A binder for this site on glutaredoxin has to cover hydrophobic side chains that lie among charges of both signs. Leucines, alanines and a methionine share a largely helical surface with two adjacent aspartates and several arginines, so a group that complements one residue may repel its neighbour.

Target sequence: MPAIDIYTQPGCPYCIRAVRLLTQKGVPFNEINAPHGTPERAESTSRSGGRTTVPQIFIDNTPIGGCDDLMALERAGRLDTLLGKD

Starting antibody Fv: VH: QVQLKESGPGLVAPSQSLSITCTVSGFSIAKYRVHWVRQPPGKGLEWLGMMFRIGVTVYNSALKSRLSISKDNSKSQVFLKMNSLQTDDTAMYYCASLLEDEGEITIYWGQGTSVTVSS VL: DIVMTQSPSSLAMSVGQKVTMNCKSSQSLFFFLQDKTFLAWYQQKPGQSPKLLIYFASTRYSGVPDRFIGSGSGTDFTLTISSVEAEDLADYFCQQSDAVPDTFGGGTKVEIK

Here is the predicted structure of the unmutated complex.
Amino acid sequence: MPAIDIYTQPGCPYCIRAVRLLTQKGVPFNEINAPHGTPERAESTSRSGGRTTVPQIFIDNTPIGGCDDLMALERAGRLDTLLGKD
Amino acid sequence: QVQLKESGPGLVAPSQSLSITCTVSGFSIAKYRVHWVRQPPGKGLEWLGMMFRIGVTVYNSALKSRLSISKDNSKSQVFLKMNSLQTDDTAMYYCASLLEDEGEITIYWGQGTSVTVSS
Amino acid sequence: DIVMTQSPSSLAMSVGQKVTMNCKSSQSLFFFLQDKTFLAWYQQKPGQSPKLLIYFASTRYSGVPDRFIGSGSGTDFTLTISSVEAEDLADYFCQQSDAVPDTFGGGTKVEIK
């Protein structure tokens, strides 16, 4: 099972959509609360190569991007394999 | 300033392979999805494939057996390789970079590089 | 593959006239997980790369003049130029990105009299 991290913040609609998709996939993931001005937000920005928005999603420490990138992988039929479900 | 520039061989003989390099400046290619599109002279656009940020590739099924997309982040380059060229592969070849974030799209196109397949 | 059909194939208009062109997809371009319709319109002038005009069926890309209006949903889409200008001489293509492979329409050529 791959290690999945997602950085989020309260009240973020894109975070809610991303978490919902991962939950529907039934895979374990680590949700990290990363509001503006926290060490967790700085970590998210550093790990993503300078992306300052949330969510930011990582599979086995590799950044895949934000909510829109996650959805694009789903739309292309490539997400299940990356999540280890195939 | 963001710029994408395709570099290719210009003229290729039938049955040979095509290699095109897309060189990116002004942004980190690691943040973007990269698409390849071609346009035969006087005709419409045909999508060839794309590479997600994580390196996953997706190809046009009609061309999949002949295509390969790869990248070298240290050189800010993305590569298209196509095997077994025929005359109907003559086209302008474009790379384009796409960022989709919080429901907004940013897209940059290269100028294109002309490839002629002729004996 | 999703087939994109454009009409008309060409048209000629005087400056200031309203231009309407249509695009039809062989299936719905709506993706429910994002609540978006993955239909785009591109402009291509002779000798130039394509330029994005409209994405998500009706959202104008940054820097695109207000005269370019995208509309429609499901399988039927329209690009309107409310008052055409001389620099609008170009080919116009619709494109879907809802399903792999991305596909383009055959284009509408707009000429200015």

Every structure and every effect on binding described here is computed, not measured. Numbering runs sequentially along each chain, not by an antibody scheme. Binder residues are marked VH or VL, and unmarked residues belong to the target.

In the starting model, CDR-H2 covers the patch around Leu73, CDR-H3 reaches Tyr14 and Asp68, and the VL loops gather around Arg75. Each trial mutates the incumbent, the best design so far.

## Trial 1: VH D101Y + VL D98Q

VH Asp101 in CDR-H3 forms a salt bridge with Arg51 and a hydrogen bond with Thr53, while VL Asp98 in CDR-L3 only grazes Arg75. The model finds the double mutant about as likely to bind, so the starting design stays.

VH Tyr101 gives up the salt bridge but hydrogen-bonds to Thr53 and rests against it. Elsewhere, VH Arg33 loses its bonds to Asp68 and Asp69, while VH Glu100 pairs with Arg75. Gains and losses may roughly cancel.

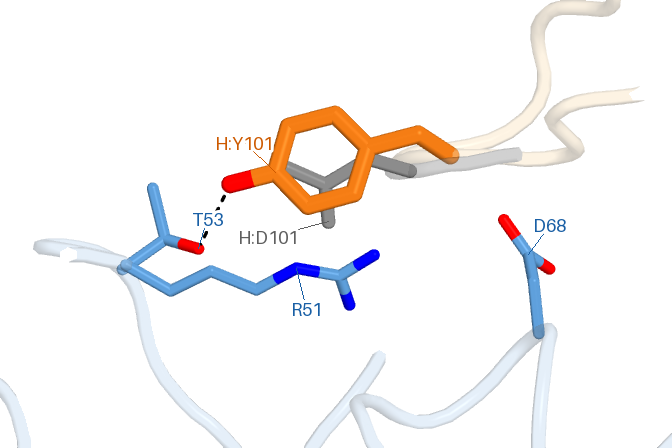
VH D101Y beside Arg51, Thr53 and Asp68, with the old side chain gray, the new one orange and target residues blue. Here and below, any dashes link polar atoms that lie close in one sampled model; only those that persist from model to model count as bonds in the text.

## Trial 2: VH R33F + VH L99Q

VH Arg33 in CDR-H1 makes a salt bridge with Asp69 and a hydrogen bond to the Asp68 backbone, although it sits near the like-charged Arg75. VH Leu99 in CDR-H3 just reaches Arg51. This variant is far less likely to bind, by the model, and is dropped.

VH Phe33 lies against Asp69 with no charge to offer it, and VH Gln99 makes no lasting contact. Covering a carboxylate while removing its partner is the likely cost, though the two mutations are not separated here.

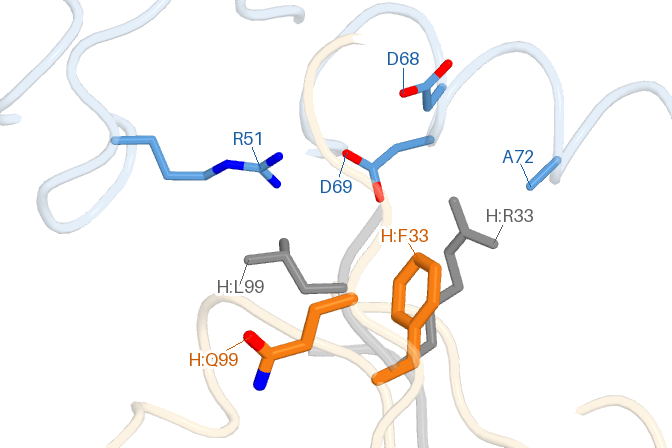
VH R33F + VH L99Q with Arg51, Asp68, Asp69 and Ala72.

## Trial 3: VL F31Q

The ring of VL Phe31 in CDR-L1 leans on Arg75. With glutamine there, the predicted likelihood of binding hardly moves, and the incumbent stands.

VL Gln31 still lies along Arg75, although the VL Ser97 backbone loses its hydrogen bond to that arginine. The contact apparently does not require an aromatic ring.

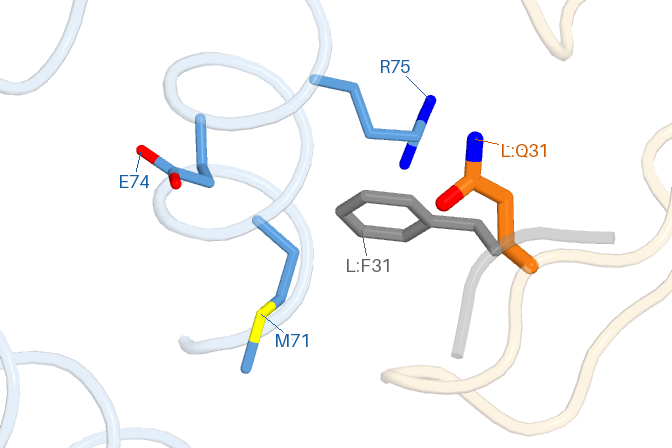
VL F31Q next to Met71, Glu74 and Arg75.

## Trial 4: VH I54K + VH L99D

VH Ile54 in CDR-H2 touches Thr62, Ile64 and Leu82, and VH Leu99 sits at the fringe of Arg51. Making both charged leaves the design about as likely to bind in the model, and neither mutation is kept.

VH Lys54 retains those contacts and adds Ile59, plausibly through its long aliphatic stem. VH Asp99 gains a salt bridge with Arg51 but lies close to Asp69, where repulsion may offset the benefit.

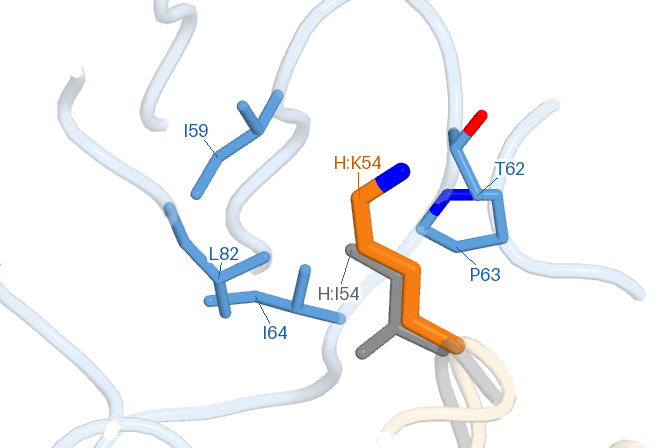
VH I54K among Ile59, Thr62, Pro63, Ile64 and Leu82.

## Trial 5: VH K31F

VH Lys31 in CDR-H1 skims the target loop of Gly49, Gly50 and Arg51. By the model, the mutant is more likely to bind, and it becomes the incumbent.

VH Phe31 settles against Gly49 and Arg51. VH Arg53 is no longer close to the like charge of Arg51, and VL Phe31 picks up Met71. The gain may come from better packing, from less positive charge near Arg51, or from both.

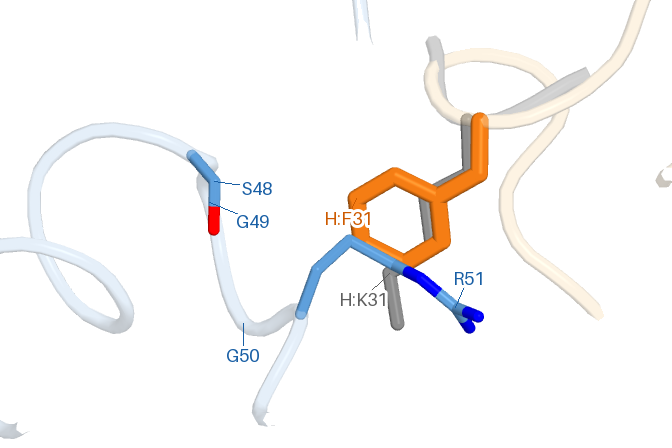
VH K31F beside Ser48, Gly49, Gly50 and Arg51.

## Trial 6: VL F31V

VL Phe31 now contacts both Met71 and Arg75. Valine makes no clear difference to the predicted chance of binding and is not carried forward.

The smaller side chain keeps Arg75 but not Met71, and the VL Ser97 backbone bond to Arg75 goes again. Neither lost contact seems to count for much.

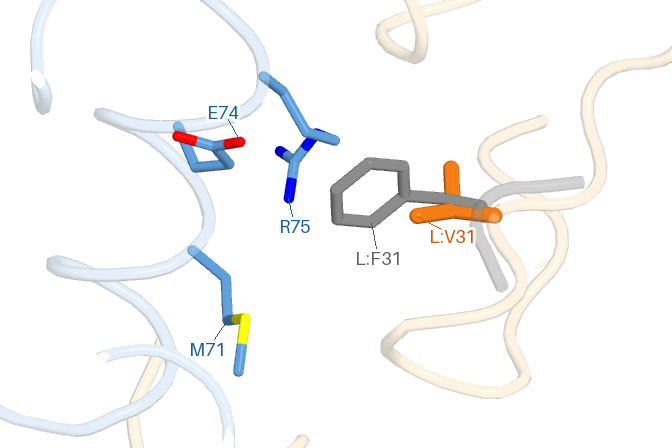
VL F31V with Met71, Glu74 and Arg75.

## Trial 7: VL F31D + VL Q34W

Both of these CDR-L1 residues touch Met71. VL Phe31 also rests on Arg75, while VL Gln34 hydrogen-bonds to Asp68, Arg75 and, through its backbone, Arg17. The model rates the pair no more or less likely to bind, so the incumbent remains.

VL Asp31 stays against Arg75. VL Trp34 spreads over Tyr14, Arg17, Cys67, Asp68 and Met71, and VL Asp35 gains a salt bridge with Arg17. However, the glutamine's side-chain bonds disappear, as do backbone bonds from VH Gly103 and VL Ser97. Wider coverage seems only to repay those losses.

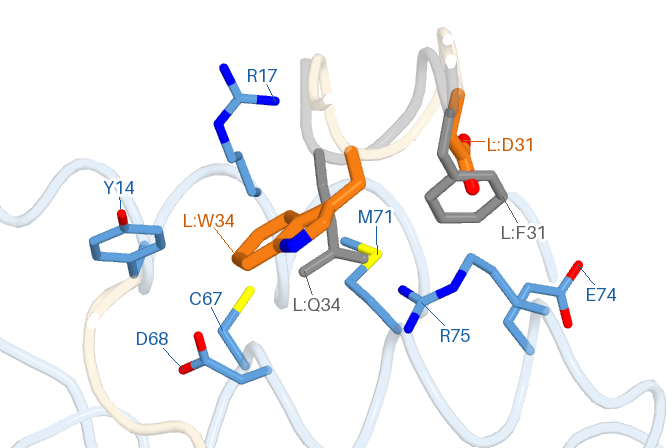
VL F31D + VL Q34W amid Tyr14, Arg17, Cys67, Asp68, Met71 and Arg75.

## Trial 8: VH F31S

VH Phe31 lies on Gly49 and Arg51. A serine in its place is about equally likely to bind, by the model, and phenylalanine is retained.

VH Ser31 only brushes Ser48 and Arg51, while VH Arg53 gains a hydrogen bond to the Ser48 backbone. Since a small neutral residue does about as well as the ring, the gain in trial 5 may owe more to removing lysine than to aromatic packing.

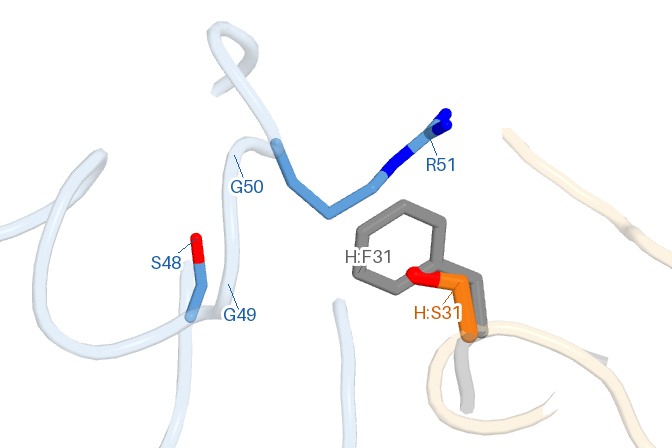
VH F31S next to Ser48, Gly49, Gly50 and Arg51.

## Trial 9: VH I54N + VH E102H

VH Ile54 contacts Thr62, Ile64 and Leu82. VH Glu102 in CDR-H3 sits against Tyr14 and Thr53, with its backbone bonded to Tyr14 and Asp68. Together the mutations make the design more likely to bind in the model, and both enter the incumbent.

VH His102 preserves the glutamate's contacts and adds a hydrogen bond to the Val54 backbone. VH Asn54 touches only Ile64, while VH Val56 gains Leu73. The new bond and the removal of a negative charge near Asp68 are plausible reasons, but neither mutation can be credited alone.

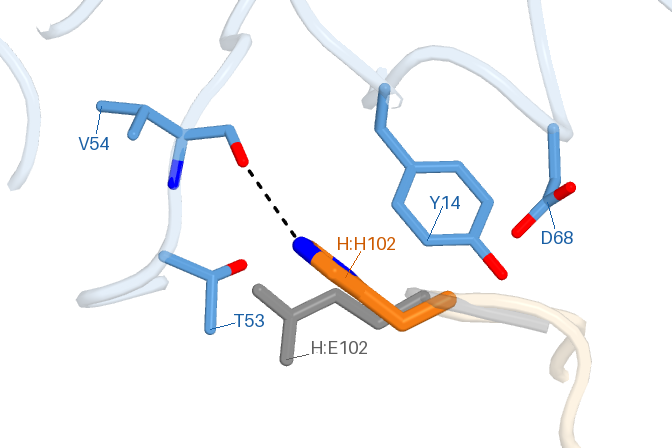
VH E102H with Tyr14, Thr53, Val54 and Asp68.

## Trial 10: VH F52D + VL L33A

VH Phe52 in CDR-H2 covers Ala72, Leu73 and Ala76, and VL Leu33 in CDR-L1 meets Met71. Binding is predicted to be far less likely, and the variant is discarded.

The model cannot place this Fv reliably, so there are no new contacts to interpret. A carboxylate facing a nonpolar helix surface would be costly to desolvate, and alanine would cover less of Met71. Either or both could be responsible.

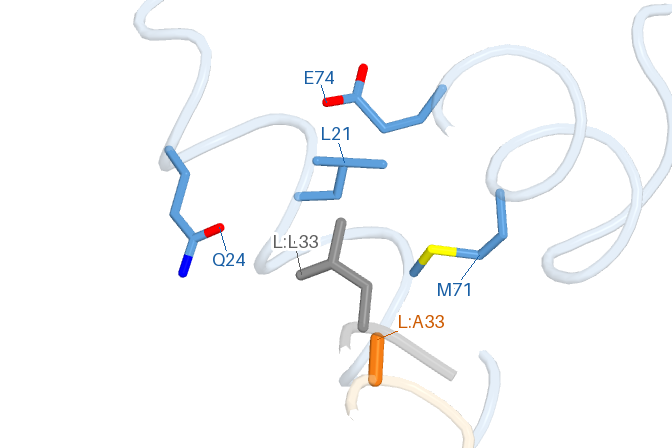
VL L33A, overlaid on the incumbent's pose, near Leu21, Gln24, Met71 and Glu74.

## Trial 11: VL D98H

VL Asp98 has only a glancing contact with Arg75. Histidine leaves the modelled likelihood of binding essentially level and is not adopted.

VL His98 is just as peripheral, and VH Val56 loses its contact with Leu73. The aspartate's charge appears to contribute little despite the nearby arginine.

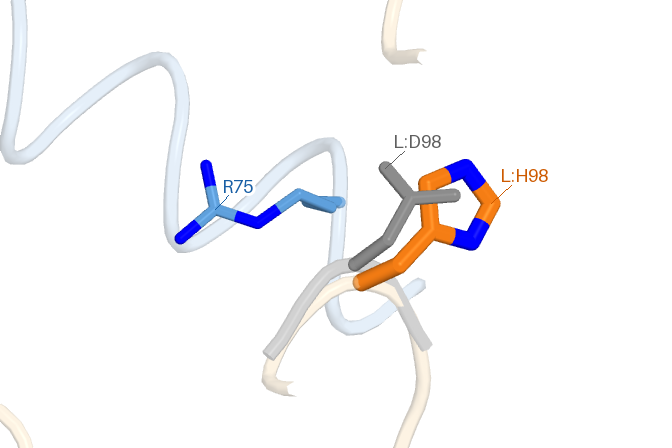
VL D98H beside Arg75.

## Trial 12: VH R53I

In the incumbent, VH Arg53 of CDR-H2 rests against Gly65. The model judges the isoleucine variant more likely to bind, and it takes over as incumbent.

VH Ile53 fits against Ile64 and Asp69. VH Asp101 gains a hydrogen bond to Thr53, while the VH Thr57 backbone loses one to Arg78. A compact hydrophobic group probably suits the surface around Ile64 better than an arginine with no salt bridge to the target.

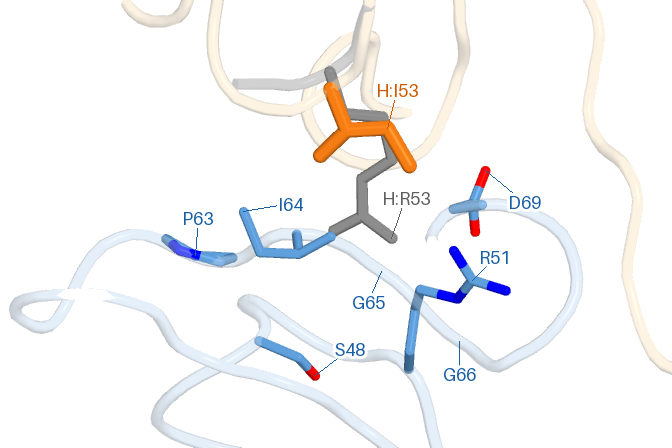
VH R53I with Ser48, Arg51, Ile64, Gly65 and Asp69.

## Trial 13: VH D101R + VL F31Y

VH Asp101 pairs with Arg51 and hydrogen-bonds to Thr53, and VL Phe31 contacts Arg75. The result is about as likely to bind, by the model, and the incumbent holds.

VH Arg101 still touches Thr53 but now puts a positive charge near Arg51. VL Tyr31 adds a hydrogen bond to the Arg75 backbone, and the VH Phe31 backbone gains one to Arg51. These may compensate, although trial 1 also suggests that the salt bridge is dispensable.

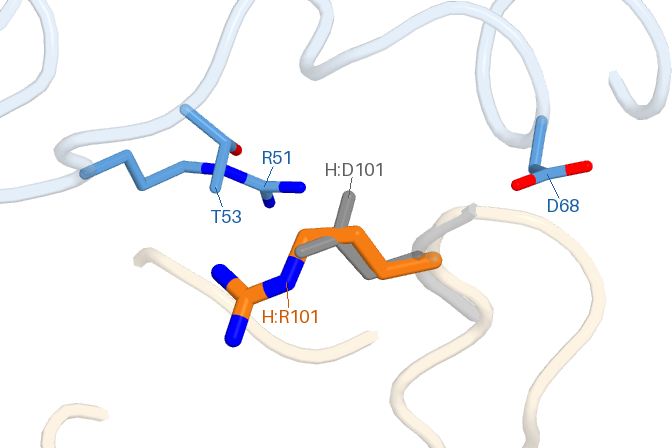
VH D101R next to Arg51, Thr53 and Asp68.

## Trial 14: VL D98N

VL Asp98, at the margin of Arg75, becomes its neutral amide counterpart. The predicted chance of binding is much the same, so aspartate stays.

VL Asn98 makes the same faint contact and no others change. With shape nearly conserved, this is cleaner evidence that the charge matters little.

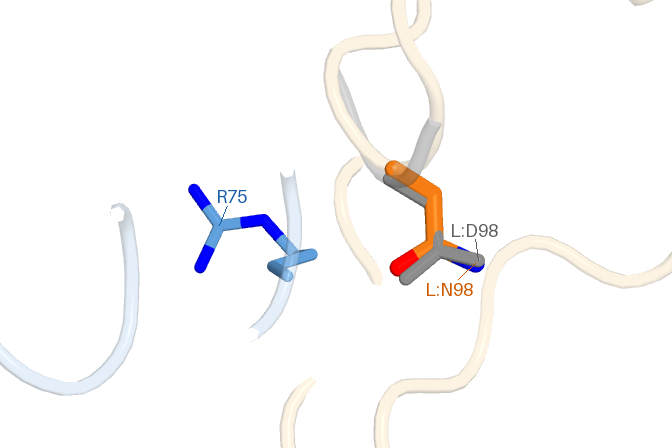
VL D98N near Arg75.

## Trial 15: VH L99K

VH Leu99 scarcely reaches Arg51. In the model, lysine makes binding neither more nor less likely, and the incumbent is unchanged.

VH Lys99 has no persistent contact with the target, which may be why its positive charge goes unpunished.

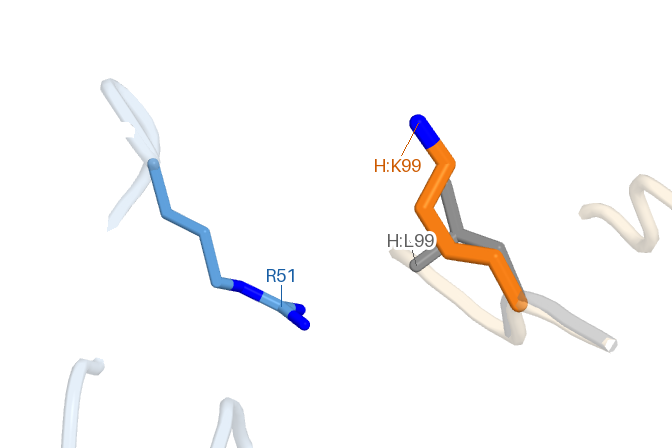
VH L99K with Arg51.

## Trial 16: VH H102Q + VL D98L

VH His102 lies on Tyr14, bonds to the Val54 backbone, and uses its own backbone to hold Tyr14 and Asp68. VL Asp98 grazes Arg75. The double mutant comes out about as likely to bind, by the model, and is set aside.

VH Gln102 keeps the bonds to Tyr14 and Asp68 and touches Thr53, but loses Val54. VL Leu98 remains marginal. The Val54 bond thus looks replaceable, which weakens it as an explanation for trial 9, though hydrogen bonds also shift elsewhere.

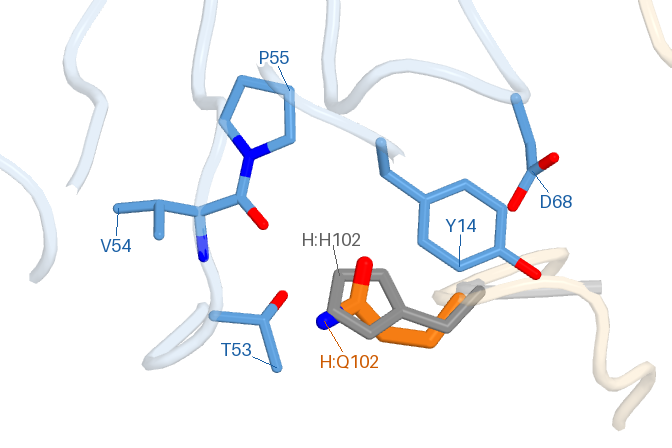
VH H102Q among Tyr14, Thr53, Val54, Pro55 and Asp68.

## Trial 17: VL F38N

VL Phe38 in CDR-L1 is another ring against Arg75. Asparagine has little effect on the computed likelihood of binding, and phenylalanine remains.

VL Asn38 still meets Arg75. VL Lys36 gains a salt bridge with Asp68, VL Phe31 reaches Met71, and the VH Thr57 backbone bonds to Arg78, which together may make up for the ring.

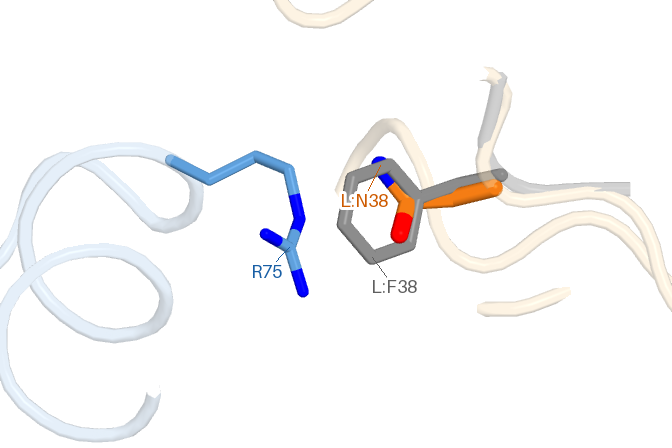
VL F38N beside Arg75.

## The resulting design

The best design carries VH K31F + R53I + I54N + E102H, with VL unchanged. By the model, it is far more likely to bind than the starting Fv, and its interface is predicted with confidence.

Final sequence: VH: QVQLKESGPGLVAPSQSLSITCTVSGFSIAFYRVHWVRQPPGKGLEWLGMMFINGVTVYNSALKSRLSISKDNSKSQVFLKMNSLQTDDTAMYYCASLLEDHGEITIYWGQGTSVTVSS VL: DIVMTQSPSSLAMSVGQKVTMNCKSSQSLFFFLQDKTFLAWYQQKPGQSPKLLIYFASTRYSGVPDRFIGSGSGTDFTLTISSVEAEDLADYFCQQSDAVPDTFGGGTKVEIK

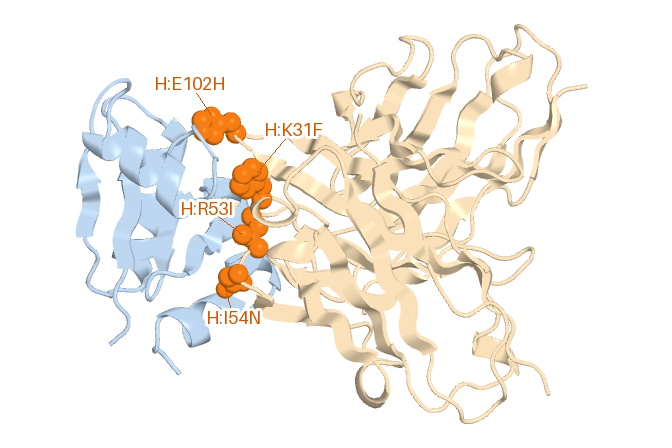
The final complex, with the target pale blue, the binder pale orange and the side chains that differ from the start as orange spheres.

The predictions favor a largely hydrophobic CDR-H2, with VH Phe52 on Ala72, Leu73 and Ala76, VH Ile53 against Ile64, and VH Val56 and VH Val58 toward Arg78. They also favor keeping VH Arg33 as a positive partner for Asp69 and VL Leu33 as nonpolar cover for Met71. The evidence for VH Arg33, VH Phe52 and VL Leu33 comes from paired mutations, so their individual shares are uncertain.

Neutral side chains are favored at VH 31, where phenylalanine and serine both serve. Histidine or glutamine suits VH 102, whose backbone joins that of VH Gly103 in holding Tyr14 and Asp68, although replacing the glutamate was tested only alongside VH I54N. VH 99, VH 101 and VL 31, 34, 38 and 98 accept varied chemistry without a clear predicted gain.

The predictions argue against lysine at VH 31 beside Arg51, arginine at VH 53, leaving Asp69 without its counter-charge, and stripping hydrophobic cover from the helix between Met71 and Ala76.